# Tuning a minibinder for a Cryptomeria japonica protein

The target was a lachrymatory-factor synthase-like protein from Cryptomeria japonica.

Target sequence: MDDQKKWHGCVKKSTKSSAHSIWKLSADFINVQKYAAHLIACEHVEGEINAVRCVRLCRGPELWAKEKLVAIDPLNYSYTYQVIDCNFGIEGYTATFNVHNPGDGDGEGNIEWRFEVDANKSCAEEELVMLISSKLEQMIHGLDEIATIHEP

Starting binder: SVEKKFDDFLKFIEKNIDKLSNKELISKFNDFFSYIFSSDSIKNREEFFASYSKHKDLFKKNPILRFQFFL

Modelled complex:
């Protein structure tokens, strides 16, 4: 009997940059290293660049993951991706990124980044959820810093 | 330098690893990265990797710490 127990998390953050500026950076799927400081490189390895079925290979110093773009909605500033292969022992990771304006005009952006992942024997649920959430918070910080620099 | 700051942070973590819970470890790394990413993250990246390389054994000892450099 397979038990596909899933653990879930969600990170919500306001940004100084507009939703549009955040989206332009984040939608460039194969260039995630621009704002993910833990990555040495990101390479396009499969599919049409930045379209559904695009696969990116994200590499840090020793760890890597292949991530597949499974859905993208440019009108609503949202995309969904999956880790389809990696060398650090997580399974079943799916995440959805969304950014929107919280009010009128070109105000601050609001990012919501949701994920699910298979239960993992190496750590408690709360620990893995906190680890992933902290990484997503770091990436949001990088997005906002880069978008702010390029939004004079 | 960012490499020196990260070296000093990792030495502090190593001295206190047995006294810190997993939640405290995660929180301390998040706080440190928030401090450092207030500047150009691409500029700082190579210094982070250099410091990581000097302290690989610390990361091997604790699975939570290995996860700090994925995703």
């Amino acid at each position: 009997m397979d038990d596909q127990k899933k653990w879930h998390g969600c990170v919500k953050k306001s940004t100084k940059s507009s939703a549009h500026s955040i989206w332009k950076l984040s939608a460039d799927f194969i260039n995630v290293q621009k704002y993910a400081a833990h990555l040495i490189a990101c390479e396009h390895v499969e599919g049409e660049i930045n379209a559904v079925r695009c696969v990116r290979l994200c590499r840090g110093p020793e760890l890597w993951a292949k991530e597949k773009l499974v859905a993208i909605d440019p009108l609503n500033y949202s995309y969904t991706y999956q880790v389809i292969d990696c060398n650090f022992g997580i399974e079943g990771y799916t995440a959805t990124f969304n950014v929107h304006n919280p009010g009128d005009g070109d105000g601050e952006g609001n990012i919501e980044w949701r994920f699910e992942v298979d239960a993992n024997k190496s750590c408690a649920e709360e620990e893995l959820v906190m680890l992933i959430s902290s990484k997503l918070e770091q990436m949001i910080h990088g997005l906002d810093e880069i978008a702010t620099i390029h939004e004079p | 330098s960012v490499e020196k700051k990260f070296d000093d942070f990792l030495k502090f973590i190593e001295k206190n690893i047995d006294k810190l819970s997993n939640k405290e470890l995660i929180s301390k790394f998040n706080d440190f990265f928030s401090y450092i990413f207030s500047s150009d993250s691409i500029k700082n990246r190579e210094e982070f990797f250099a410091s990581y390389s000097k302290h690989k054994d610390l990361f091997k000892k604790n699975p939570i710490l290995r996860f700090q450099f994925f995703l």

Every structure and binding outcome here was predicted from a modelled interface, not measured.

## Trial 1: K23F and L71M

In the starting binder, K23 on helix 2 rested against target M130, and the terminal L71 against target F88 and I132. With both mutated, predicted binding was weaker. No reliable pose emerged, so neither mutation could be singled out, and the starting design remained the current lead.

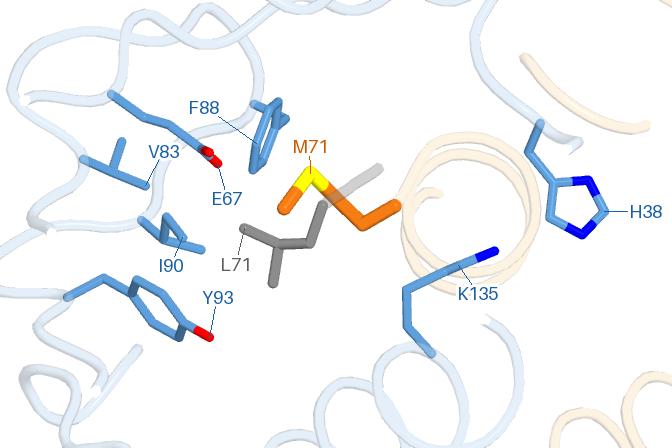
L71M near target F88, I90 and Y93, with the old side chain gray, the new one orange and target residues blue. In every panel, a dashed line is a polar contact in that particular model; the text counts only contacts that most of the models share.

## Trial 2: S34F and Q68T

Binder S34 had no consistent partner, while Q68 on helix 5 touched target L131 and made a backbone hydrogen bond to K135. The modelled interaction was essentially unchanged, and the pair was dropped. T68 preserved the glutamine's contacts, and F34 reached target E137, Q138 and H141 without evident benefit.

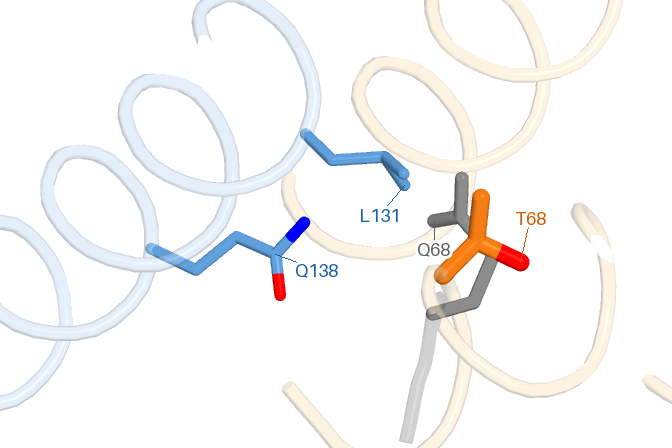
Q68T with target L131 and Q138.

## Trial 3: K23W, R66Y and F70Y

Binder K23 lay on target M130, R66 grazed E62 and L63, and F70 sat against L63 and F88. A large predicted loss followed, and the mutations were discarded. The aromatic replacements may have been hard to accommodate, but without a trustworthy pose that remained a guess.

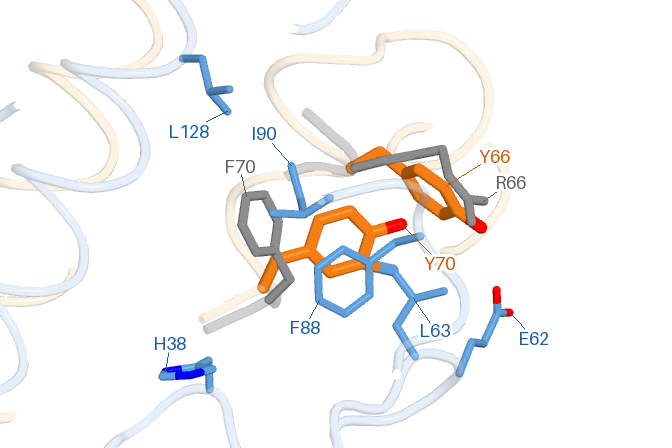
F70Y and R66Y with target E62, L63 and F88.

## Trial 4: F67M and F69I

On binder helix 5, F67 contacted target L131, and F69 only brushed H38 and L63. Predicted binding stayed about level, so the current lead stood. M67 still met target L131 and I69 reached P61, suggesting that neither position strictly needed a ring.

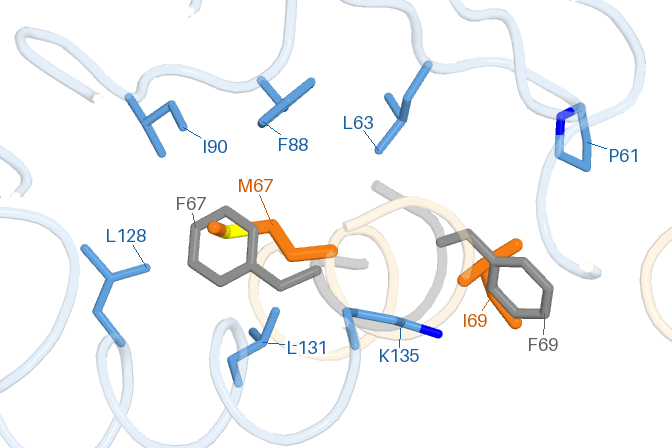
F67M and F69I with target P61, L63 and L131.

## Trial 5: F37Y and R66N

Binder loop residue F37 lay against target A37, Q138 and H141, with a backbone hydrogen bond to H141. R66 skimmed target E62 and L63. The modelled interface improved, making this design the current lead.

Y37 kept the packing and hydrogen-bonded to target Q138, although the backbone bond was gone. N66 remained peripheral, and binder I42 gained contact with target G142 and E145. A ring with a hydroxyl plausibly suited this partly polar patch, but the mutations were not tested separately.

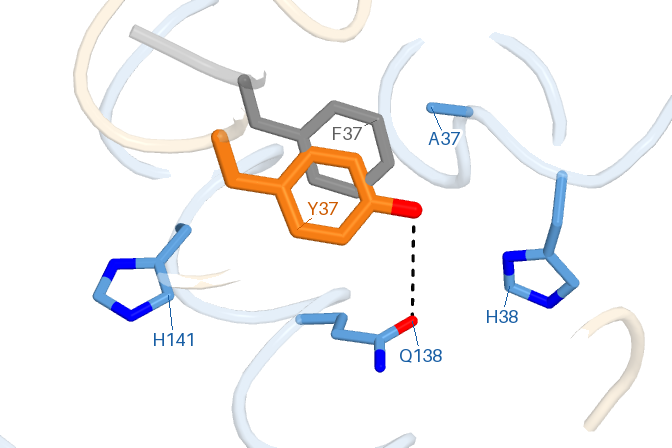
F37Y with target A37, H38, Q138 and H141.

## Trial 6: F70I

In the current lead, binder F70 packed only against target F88. The isoleucine variant was more likely to bind, by the model, and was carried forward.

I70 touched target R59, L63 and W64 as well as F88. Its compact, branched shape probably settled into this largely hydrophobic site better than a flat ring. As the sole mutation, it accounted for the predicted gain, even though binder Y37 lost its bond to target Q138.

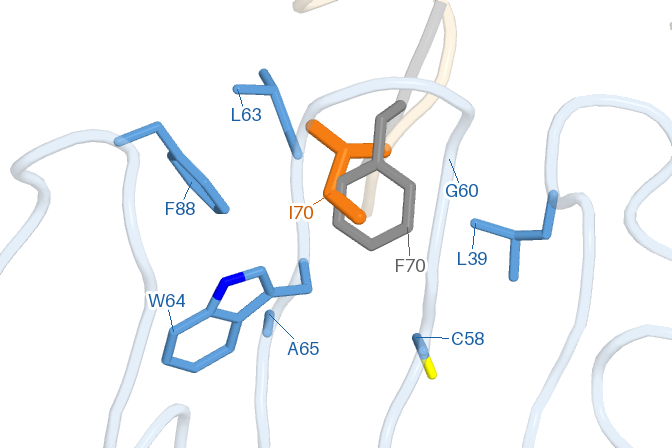
F70I with target L63, W64, A65 and F88.

## Trial 7: K23R and F49V

Binder K23 now touched target M130 and formed a salt bridge with E126. F49, on helix 4, covered target H38, L39, I40 and P61. The modelled interaction got weaker, and the pair was rejected.

R23 reproduced the lysine's contacts, whereas V49 reached only target I40. The likelier cause was therefore valine's inability to span that loop surface.

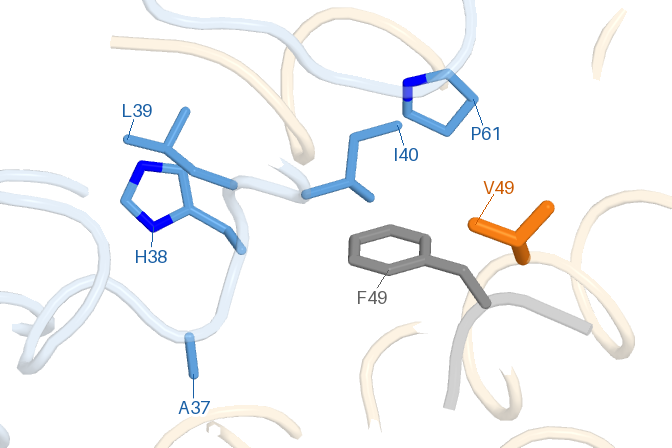
F49V with target H38, L39, I40 and P61.

## Trial 8: F29L and K43N

Binder F29, on helix 2, made glancing contact with target Q138, and K43, on helix 3, had no regular partner. Predicted binding was much weaker, so neither mutation was kept.

Neither new residue engaged the target, yet binder K23 lost its hold on target E126 and M130. Local contacts did not explain this, though the mutations may have altered the binder's own packing.

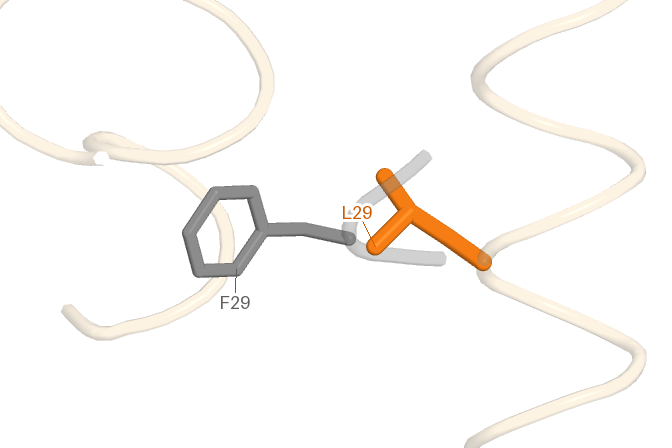
F29L, with no target residue close enough to draw.

## Trial 9: K23L and F67L

Binder K23 paired with target E126 and leaned on M130, while F67 met L63, F88 and L131. The result was a predicted gain and a new current lead.

L23 gave up the salt bridge but packed against target E126, E127 and M130, and L67 retained the phenylalanine's partners. Binder I26 also regained target E127, and Y37 hydrogen-bonded to H38. Leucine may have fitted well against the methionine and the glutamates' carbon stems, although either mutation could have been responsible.

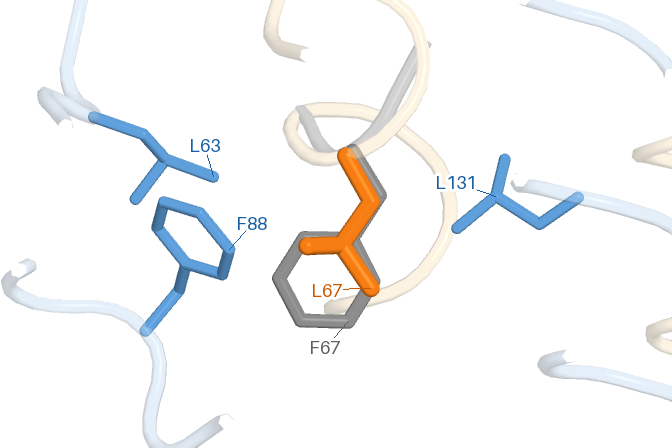
F67L with target L63, F88 and L131.

## Trial 10: I26F and F49S

Binder I26, on helix 2, nestled against target E127, M130 and L131, and F49 spanned H38, L39, I40 and P61. The modelled interface deteriorated sharply, leaving the current lead in place.

F26 lost target M130, and S49 only grazed I40. As with valine, shrinking position 49 probably sacrificed useful hydrophobic burial, though the ring at 26 may also have fitted poorly.

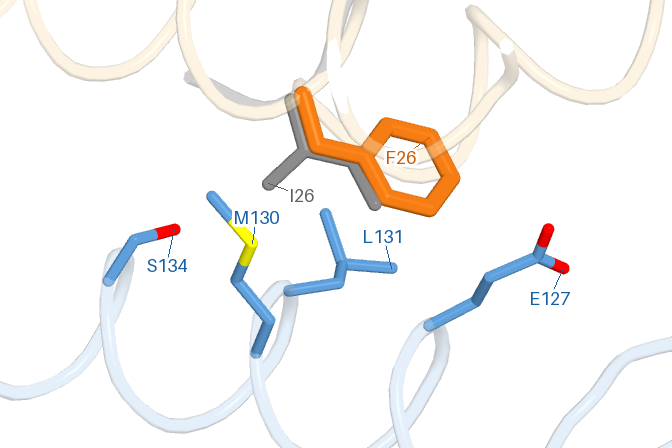
I26F with target E127, M130, L131 and S134.

## Trial 11: I42Q and Y52A

Binder I42, on helix 3, touched target I146, and Y52, on helix 4, lay against P61. This variant was far less likely to bind, by the model, and was set aside.

Neither replacement held a stable contact. Glutamine was presumably too polar for an isoleucine partner and alanine too short to reach the proline, but their shares of the loss were unknown.

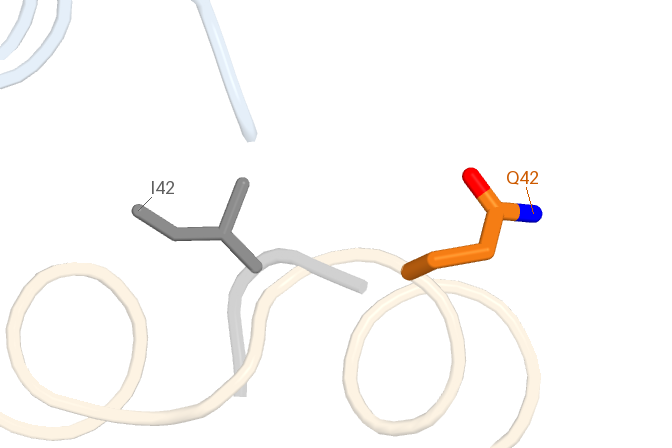
I42Q, with the old binder laid onto the new pose and no target residue near enough to draw.

## Trial 12: L23V and Y37F

Binder L23 contacted target E126, E127 and M130. Y37 packed against target A37, Q138 and H141, hydrogen-bonding to H38 and the A37 backbone. The pair brought a predicted loss and was not retained.

The shorter V23 missed target E127. F37 kept its packing and added G142 but made neither hydrogen bond. Reduced reach, the missing hydroxyl or both could have mattered.

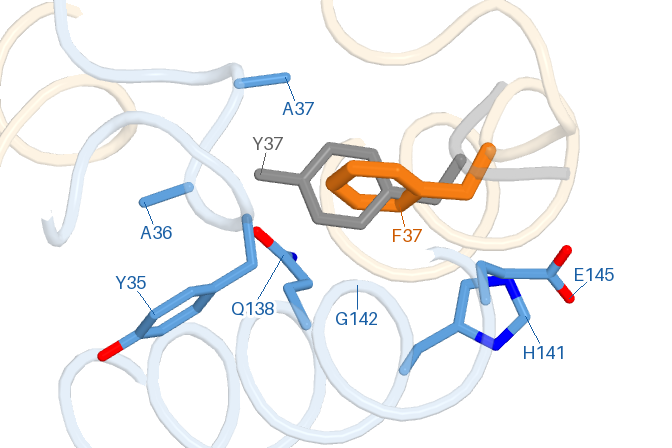
Y37F with target A37, Q138, H141 and G142.

## Trial 13: Q68L

Binder Q68 now engaged the target only through its backbone hydrogen bond to K135. With leucine, the modelled interaction got weaker, so glutamine stayed.

L68 kept that bond and added packing on target L131, but binder F33 lost contact with target H38, and Y37 lost its hydrogen bond there. Since threonine had been tolerated in trial 2, this position may prefer a polar side chain.

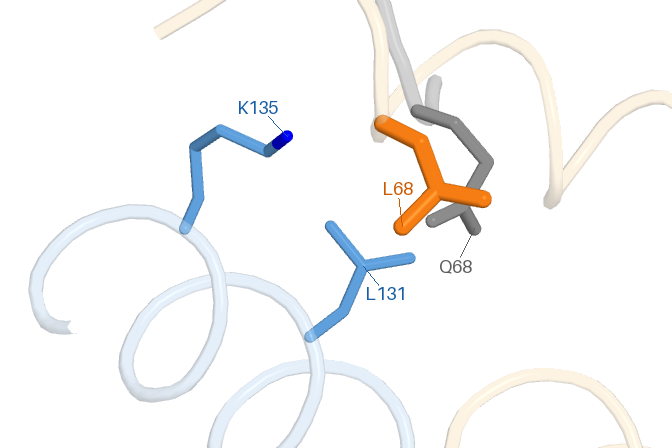
Q68L with target L131 and K135.

## Trial 14: N22S, Y37F and I70Y

Binder N22 touched and hydrogen-bonded to target E127. Y37 bonded to target A37 and H38 while packing on A37, Q138 and H141, and I70 sat among R59, L63, W64 and F88. Predicted binding fell steeply, and the current lead was unchanged.

S22 preserved the asparagine's contacts, but F37 had only a backbone bond to target H141. Y70 spread onto target L39, C58 and A65 while losing R59. Its bulk may have shifted the binder, though the losses at position 37 were an equally plausible cause.

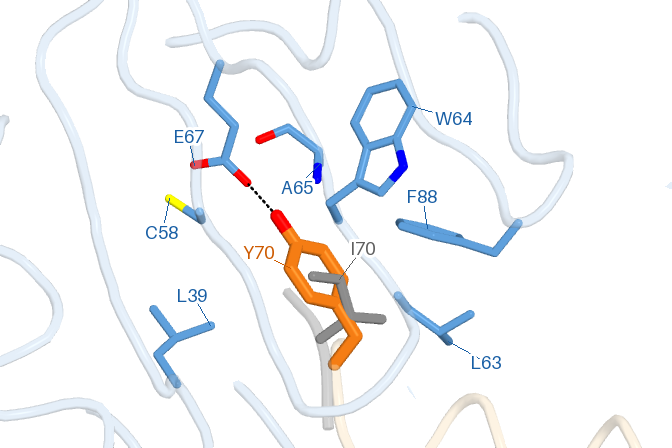
I70Y with target L39, C58, L63, W64, A65 and F88.

## Trial 15: F48Y and I70V

Binder F48, on helix 4, lightly touched target A37, and I70 contacted R59, L63, W64 and F88. The model predicted a large loss, and both mutations were dropped.

Y48 remained marginal, while V70 no longer reached target R59. Valine may have underfilled the site, or the added hydroxyl at 48 may have disturbed the binder. These small contact changes did not fully explain the size of the loss.

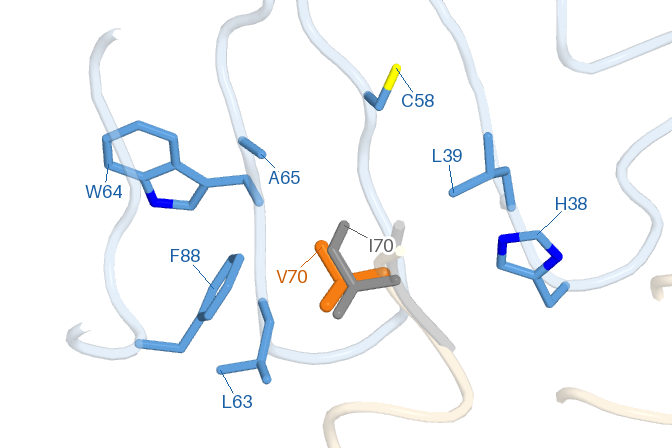
I70V with target L63, W64, A65 and F88.

## Trial 16: S51A, K60R and L71F

Binder S51 and K60, both on helix 4, had no lasting target contacts, and L71 touched only target F88. Predicted binding was stronger, and all three mutations were adopted.

F71 reached target Y93, I132 and K135 in addition to F88, R60 formed a salt bridge with E62, and A51 stayed out of contact. Fuller hydrophobic packing, the new charge pair and alanine's preference for helices could each have contributed.

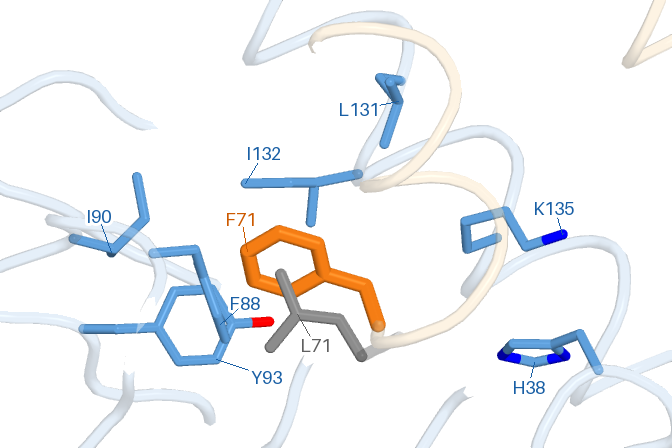
L71F with target F88, Y93, I132 and K135.

## The resulting design

The best design came from trial 16 and carried K23L, F37Y, S51A, K60R, R66N, F67L, F70I and L71F. Its interface was modelled with confidence, and predicted binding was far stronger than at the start.

Final binder: SVEKKFDDFLKFIEKNIDKLSNLELISKFNDFFSYIYSSDSIKNREEFFAAYSKHKDLFRKNPILNLQFIF

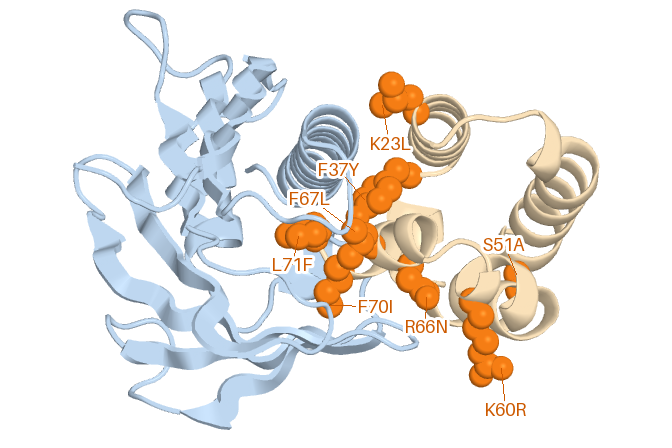
The final complex, with the target pale blue, the binder pale orange and side chains that differ from the start as orange spheres.

## What the predictions favored

The predictions favored well-fitted hydrophobic side chains at the binder's C-terminal end. Isoleucine at 70, against target L63, W64 and F88, had the clearest support. The best design flanked it with leucine at 67, on target F88 and L131, and phenylalanine at 71, reaching Y93 and I132.

Along target E126 to L131, the preferred binder residues were the aliphatic L23 and I26. The target's H38 to I40 loop and P61 appeared to need broad rings, supplied by binder F49 and Y52, while I42 covered target I146. Polar partners completed the modelled interface: binder Y37 with target A37 and H38, R60 with E62, and N22 with E127.

The model disfavored leucine at binder position 68. Other choices to avoid, with less certainty because they came in combinations, were aromatics at 23 or 26, small residues at 49 or 52, glutamine at 42, tyrosine or valine at 70, and removal of the hydroxyl at 37. Even F29 and K43, with little or no target contact, were costly to change together, and extra contacts alone did not guarantee stronger predicted binding.